# Changing an antibody Fv against a Nitrospirota barrel protein

The target is a stress-response A/B barrel domain-containing protein from a Nitrospirota bacterium.

Target sequence: MIRHIVLFKLKPNITKQEVEGLTKGLNGLKESIKQVRALTVEMDVGGTPSSCDLALDALFDNMADVKTYSESPAHIEIVKMVERLCESRMKIDYQIKDASL

Starting Fv, each chain numbered sequentially: VH: DVQLQESGPGLVKPSQSLSLTCTVTGYSITGAFSWNWIRQFPGNELEWMGYISFRGKTSYNPSLKSRISITRDTSKNQFFLQLNPVTTEDTATYYCARDMGGLLFFAYWGQGTLVTVSA VL: DIKMTQSPSLMSASPGEKVTMTCSASSSEGFIYWYQQKPRSSPKPWIYLASLLASGVPARFSGSGSGTSYSLTISSMEAEDAATYYCQQEKDDLATFGAGTKLEIK

Folding the sequences together gives this model.
């Protein structure tokens, strides 16, 4: 299985409605695309200089499903919102073993 | 690109059932999104009626919940509105629409079809 | 029930004028969207999350507001902007529209 993690830094001065809308839109990807096995979006609680603001954590069967997810219309729309509201993002995709569940 | 088109009878008698079809091209209705019905009254007021999601979950406007049913035929890439019974106050232009994934913001609309409820 | 109140119901503006119309929501915890509709056409997505312009919307448009009070502004009116503008709230998996503001060109 593949674990897909994205860390986001929000732009300064974005509104509460924008943050809540982005979070809802990202969480909606869990229900909008069948290939997503699991997806959570959580706000940072640490608040340190090295902290990000949001994390997306998703699970897929394989990298082909990650590609299908990234090319879907729902994902394309949310990326536009991410580019408008986030200063930066970083992502990692890594293999997990079924026994480590 | 995604396109939506409404079809069905333009005239319905009071106390009967209104049935409309939305035909979707350019995207599978089982792939993602919510698939919505919205109507516009002769005075131009808009009312969201409800949706069927890509997974087949329905959600309805509480004002209509005793009269509305939204269903689909995934083999034809169509979803349907039934409103039963109707009165003359259900005379409106009926639109089908797709949301923006996770948000009830209607990014794509059909052309609309006028339904007149008259004796 | 959630109610969306738009004001004014009708207004007109000359080319180049700044235009502002308002939308009041009965609940402060919803998402706010705007649509443009011209005669004999379906509504077009215009603004989402109160302030983000939909694809293809001219930069002269802006949206603002918070809580229960929101506005749509056109910095300089153009003839093509004559239309009816609807606000909509999304809350608790429900969508509710305002009655619209009809904007005419002088």
């Amino acid at each position: 299985m593949i674990r897909h993690i994205v860390l986001f830094k929000l732009k300064p001065n974005i509104t509460k409605q924008e943050v809540e809308g982005l979070t809802k839109g990202l969480n909606g990807l869990k229900e909008s695309i069948k290939q997503v096995r699991a997806l959570t979006v959580e706000m940072d609680v640490g608040g340190t200089p090295s902290s990000c603001d949001l994390a997306l954590d998703a699970l897929f069967d394989n990298m082909a499903d990650v590609k299908t997810y990234s090319e879907s219309p729902a994902h394309i729309e949310i990326v536009k919102m991410v580019e408008r509201l986030c200063e930066s993002r970083m992502k990692i995709d890594y293999q997990i073993k079924d026994a480590s569940l | 690109d995604v396109q939506l088109q409404e079809s069905g009878p333009g005239l319905v008698k009071p106390s009967q059932s209104l049935s409309l079809t939305c035909t979707v091209t350019g995207y599978s209705i089982t792939g993602a999104f919510s698939w919505n019905w919205i109507r516009q009254f002769p005075g131009n007021e808009l009312e969201w009626m409800g949706y069927i999601s890509f997974r087949g979950k329905t959600s309805y406007n509480p004002s209509l919940k005793s009269r509305i049913s939204i269903t689909r035929d995934t083999s034809k890439n169509q979803f349907f509105l039934q409103l039963n019974p109707v009165t003359t106050e259900d005379t409106a232009t009926y639109y089908c629409a797709r949301d923006m994934g996770g948000l009830l913001f209607f990014a794509y609309w059909g052309q609309g079809t006028l339904v007149t409820v008259s004796a | 029930d959630i109610k969306m109140t738009q004001s004014p119901s009708l207004m007109s503006a000359s080319p180049g004028e700044k235009v502002t119309m308002t939308c009041s929501a009965s609940s402060s915890e919803g998402f706010i969207y705007w649509y443009q509709q011209k005669p004999r056409s379906s509504p077009k997505p215009w603004i989402y999350l109160a302030s983000l312009l939909a694809s293809g919307v001219p930069a002269r448009f802006s949206g603002s507001g918070s809580g229960t009070s929101y506005s749509l502004t056109i910095s300089s009116m153009e003839a093509e902007d004559a239309a009816t503008y609807y606000c909509q709230q999304e809350k608790d998996d429900l969508a509710t529209f305002g009655a619209g503001t009809k904007l005419e060109i002088k």

All structures and binding outcomes here are computed predictions, not measurements.

## L:L49M + L:L52V

The candidate L:L49M + L:L52V is predicted to bind far more weakly than the reference, the best design so far, which is initially the starting Fv. H: and L: mark heavy and light chain residues; unprefixed residues are the target's.

Both leucines lie in CDR-L2, where L:L49 rests against G21 and M81, and L:L52 against R84 and L85. Methionine is more flexible and valine shorter, so either might loosen this fit. The candidate cannot be placed reliably on the target, and the reference stands.

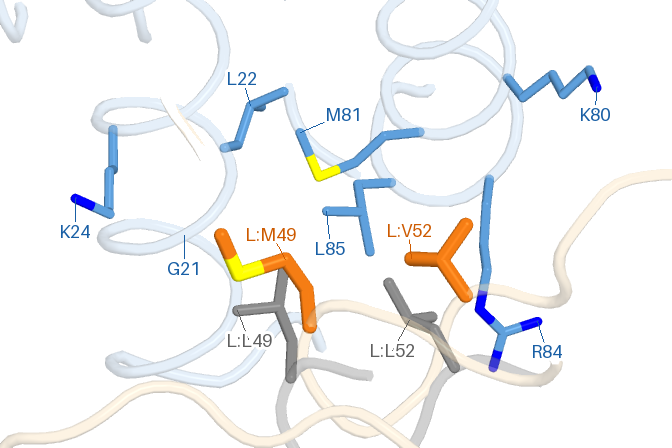
L:L49M + L:L52V near G21, M81, R84 and L85, with old side chains gray, new ones orange and target residues blue. The close-ups each come from a single predicted structure, whose polar contacts are dashed; some don't hold up in repeat predictions, and the text doesn't count them.

## H:G31D + L:L49Y

Modeled next is H:G31D + L:L49Y, which appears to impair binding severely. H:G31, in CDR-H1, only grazes S32 and I33. Aspartate adds charge there, while tyrosine may be too bulky for the space by G21 and M81. No dependable complex emerges to distinguish these explanations, and neither change is kept.

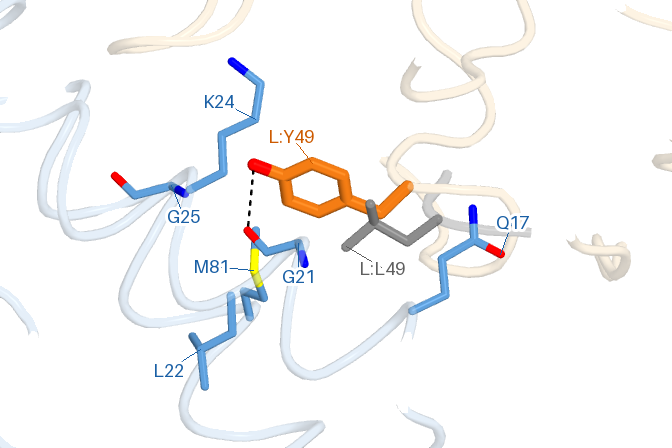
L:L49Y near G21, K24 and M81.

## H:R55F + H:L103M

Placed in the reference, H:R55F + H:L103M shifts predicted binding unfavorably. In CDR-H2, H:R55 brushes K30 and E31, and phenylalanine merely brushes E31. In CDR-H3, methionine trades the leucine's contact with K24 for one with M81. Losing the K24 contact or the positive charge near E31 may be the cost. The reference stays.

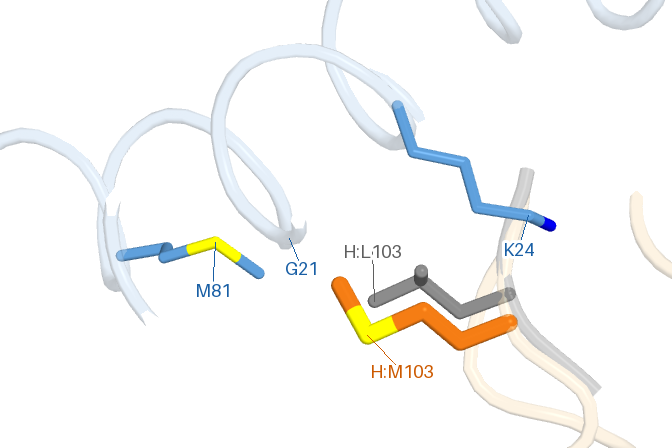
H:L103M near G21, K24 and M81.

## H:G31S + H:R55K + H:L103F

The candidate H:G31S + H:R55K + H:L103F is expected to bind about as strongly as the reference. H:S31 remains peripheral, but H:K55 forms a salt bridge with E31 and a hydrogen bond to its backbone. H:F103 keeps K24 and extends over G21, G25 and M81, where the helical glycines leave room for a ring. The added contacts do not explain the unchanged outcome, and the candidate is set aside.

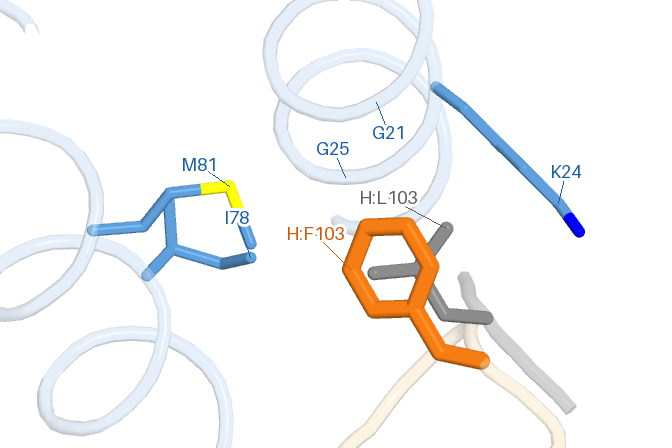
H:L103F near G21, K24, G25 and M81.

## H:R55H + L:L49V

H:R55H + L:L49V leaves predicted affinity essentially as it is. Histidine, like arginine, has little contact with E31. Valine gives up G21 and M81 and settles against E18, suggesting that this light chain position can tolerate a smaller branched hydrophobic residue. The reference is retained.

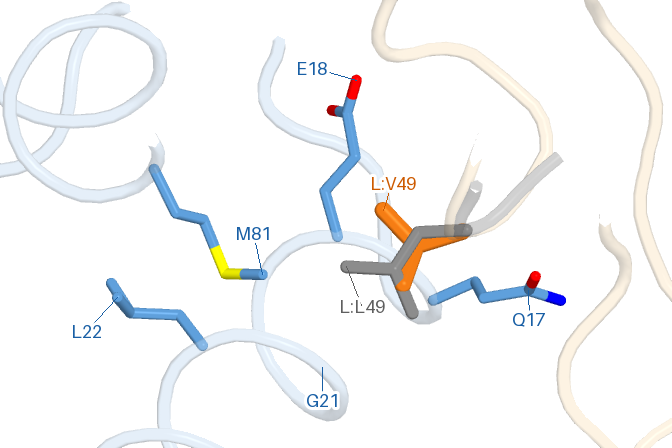
L:L49V near E18, G21 and M81.

## L:A50T + L:L53D

In the model, L:A50T + L:L53D appears to impair binding greatly. Within CDR-L2, L:A50 skims Q17 and L:L53 hydrogen-bonds to R84 through its backbone. Aspartate might seem a natural partner for arginine, but a backbone bond depends on loop shape, which either change could disturb. The binding geometry becomes too uncertain to tell, and both are dropped.

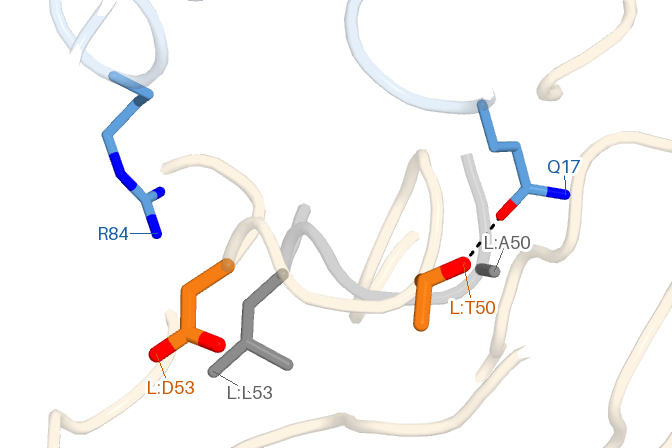
L:A50T + L:L53D near Q17 and R84.

## H:G101L + H:G102A

Introducing H:G101L + H:G102A shifts predicted binding favorably. H:G101, in CDR-H3, hardly reaches G25, whereas leucine nestles against G28, L29 and A74, bridging the site's helices. H:A102 preserves the backbone hydrogen bond to K24 and adds nonpolar contact with that lysine. Filling space and stiffening a glycine-rich loop may both help. This candidate becomes the reference.

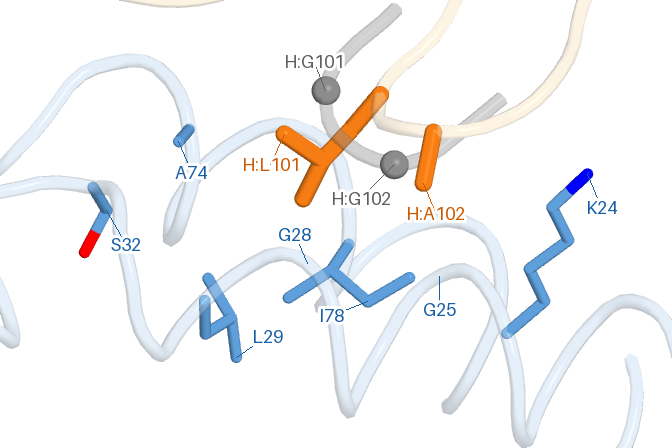
H:G101L + H:G102A near K24, G28, L29 and A74.

## H:A102P + L:G30K

The candidate H:A102P + L:G30K is predicted to bind less strongly than the reference. Proline lies against K24 and G25 but lacks the backbone hydrogen bond to K24. Its neighbors slip too: H:L101 leaves L29 and H:L103 leaves K24, although CDR-H2 gains contacts with E31 and S32. Since L:K30 in CDR-L1 only skims Q17, as glycine did, a distorted CDR-H3 is the likelier cause. Neither change is kept.

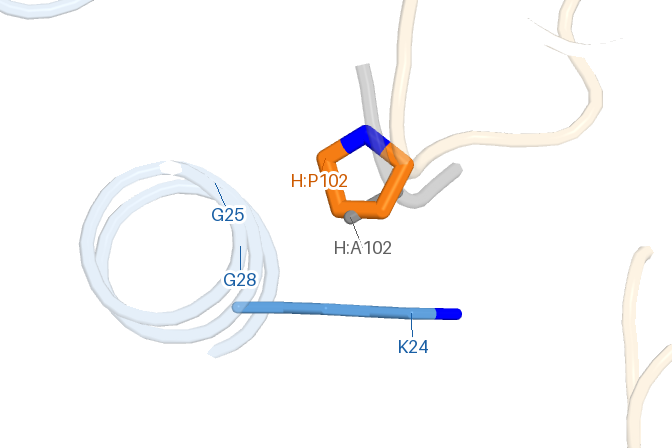
H:A102P near K24, G25 and G28.

## L:L49R + L:L53Y

L:L49R + L:L53Y sharply weakens predicted affinity. L:L49 currently touches E18, G21 and M81. Arginine could in principle pair with E18, but it also brings a long, charged side chain to a partly nonpolar patch. Tyrosine adds bulk where the backbone of L:L53 bonds to R84. With no trustworthy complex, the cause remains open and the reference stands.

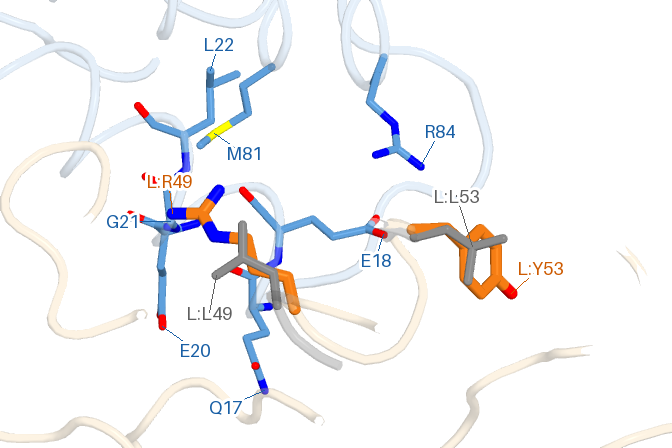
L:L49R + L:L53Y, laid onto the earlier design's pose, near E18, G21, M81 and R84.

## H:S34D + H:L103F

When H:S34D + H:L103F is modeled, it appears to enhance binding. Phenylalanine again spreads from K24 across G21, G25 and M81, while neither serine nor aspartate at the CDR-H1 position touches the target consistently. Elsewhere, H:R98 gains a salt bridge with E77, H:M100 meets E77 and H:F33 meets P73, though L:Y48 loses a hydrogen bond to R84.

H:L103F was earlier part of a neutral candidate, so the gain may depend on H:D34 or the altered CDR-H3. Both changes enter the reference.

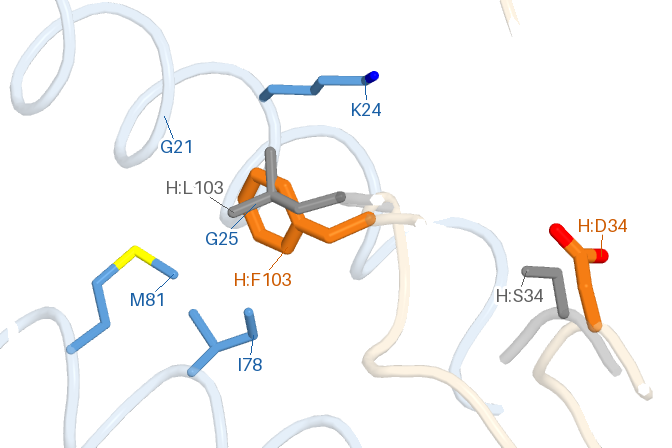
H:S34D + H:L103F, with G21, K24, G25 and M81.

## H:G31R + H:D99P + H:A107L

Added to the reference, H:G31R + H:D99P + H:A107L shifts predicted binding favorably. H:R31, like the glycine, only grazes E31 and S32. In CDR-H3, H:L107 reaches E77, which alanine did not. H:P99 has no lasting target contact, nor did the aspartate, but it may brace the loop, since neighboring H:M100 now also lies against I78 and M81. No change can be credited alone, and all three are carried forward.

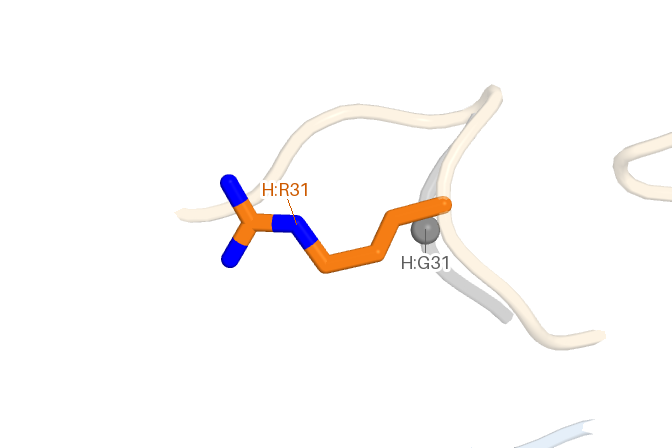
H:G31R, with no target residue close enough to be drawn.

## H:R98H + L:G30L + L:I32R

The candidate H:R98H + L:G30L + L:I32R is expected to bind far less strongly than the reference. Histidine, shorter and mostly uncharged, loses the salt bridge with E77. H:M100 leaves I78 and M81, and H:L101 loses G28 while gaining E77; new CDR-H1 contacts with G28 and E31 apparently do not compensate. In CDR-L1, L:L30 still only skims Q17 and L:R32 keeps the backbone bond to it. This points toward H:R98H without isolating it. The reference stays.

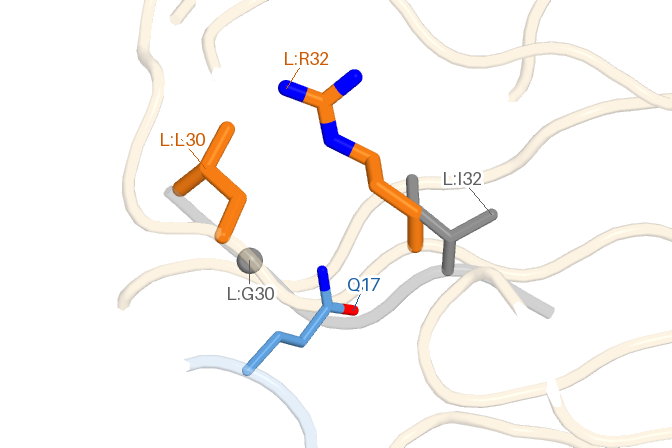
L:G30L + L:I32R near Q17.

## H:P99S + H:L101A

H:P99S + H:L101A weakens predicted affinity. Alanine keeps A74 and gains a backbone hydrogen bond to E77, but gives up the leucine's contacts with G28, L29 and S32. Serine, like proline, stays off the target. H:M100 loses I78 and M81, and H:A102 its nonpolar contact with K24, despite gains at H:F33 and H:R55. A smaller side chain and a looser loop could each contribute, and the reference is retained.

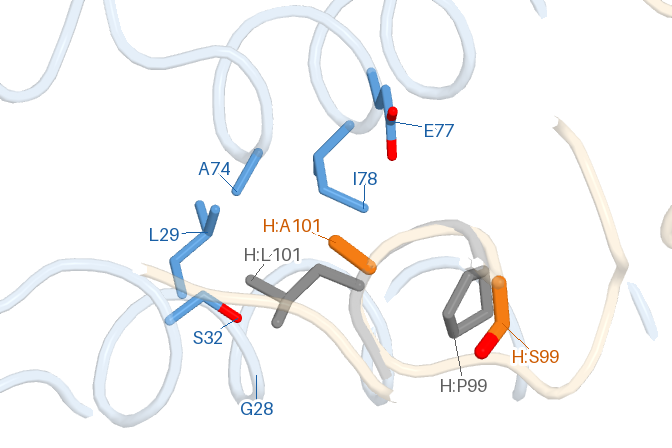
H:P99S + H:L101A, with G28, L29, S32, A74 and E77.

## H:L101F + L:L49D + L:E90D

Modeling H:L101F + L:L49D + L:E90D suggests severely impaired binding. Phenylalanine keeps the leucine's partners, adds E31 and I78, and bonds to E77 through its backbone. However, L:D49 loses G21 and puts a charge against M81, while the shorter L:D90 in CDR-L3 loses the salt bridge with K24. H:M100 also leaves I78, and L:I32 loses its bond to Q17. The light chain changes may mask any benefit from the ring. None is kept.

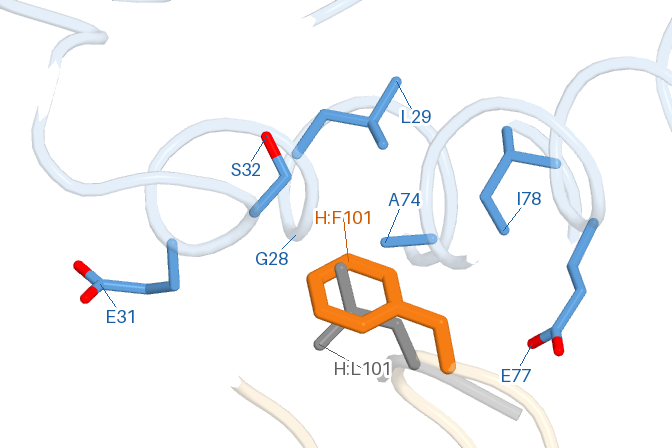
H:L101F near G28, L29, E31, S32, A74 and I78.

## H:Y108L + L:L49P

In the reference, H:Y108L + L:L49P shifts predicted binding very unfavorably. The CDR-H3 change removes only a glancing contact with E77. L:P49 keeps M81 but loses G21, the backbone bonds from L:I32 and L:A50 to Q17 disappear, and H:L101 leaves L29. Proline may bend CDR-L2 out of position, although the tyrosine could also have a structural role. The reference stands.

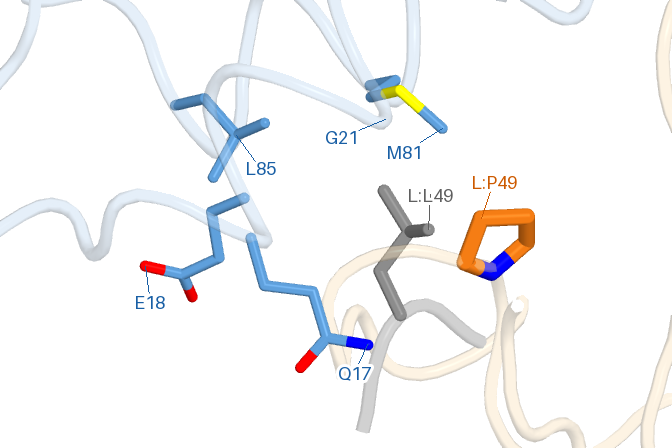
L:L49P near Q17, G21 and M81.

## The resulting design

The best design carries H:G31R + H:S34D + H:D99P + H:G101L + H:G102A + H:L103F + H:A107L, with the light chain unchanged. It is predicted to bind far better than the starting Fv, and its interface is modeled with confidence.

Final sequence: VH: DVQLQESGPGLVKPSQSLSLTCTVTGYSITRAFDWNWIRQFPGNELEWMGYISFRGKTSYNPSLKSRISITRDTSKNQFFLQLNPVTTEDTATYYCARPMLAFLFFLYWGQGTLVTVSA VL: DIKMTQSPSLMSASPGEKVTMTCSASSSEGFIYWYQQKPRSSPKPWIYLASLLASGVPARFSGSGSGTSYSLTISSMEAEDAATYYCQQEKDDLATFGAGTKLEIK

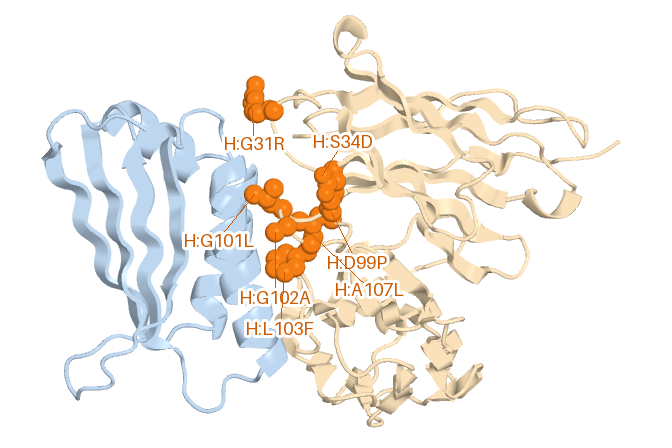
The whole final complex, with the target pale blue, the binder pale orange and side chains that differ from the start as orange spheres.

## What this target wants

The predictions favor a hydrophobic CDR-H3 laid across the target's helices: leucine at H:101 against G28, L29, S32 and A74, phenylalanine at H:103 over G21, K24, G25 and M81, and methionine at H:100 against E77, I78 and M81. Alanine at H:102 preserves the backbone bond to K24, leucine at H:107 reaches E77, and proline at H:99 may support the loop. They also favor long, charged partners for the flanking residues, H:R98 for E77 and L:E90 for K24.

In the light chain, the models favor keeping aromatic L:F31 against Q17 through K24, a branched aliphatic residue at L:49, leucine at L:52 by R84 and L85, and the backbone bonds to Q17 and R84. L:E29 remains near the like-charged E20, an untested opportunity.

Because changes came in groups, the cautions are inferences. The predictions argue against shrinking H:101, placing proline at H:102, shortening either salt-bridging side chain, or putting methionine, aromatic, charged or proline residues at L:49.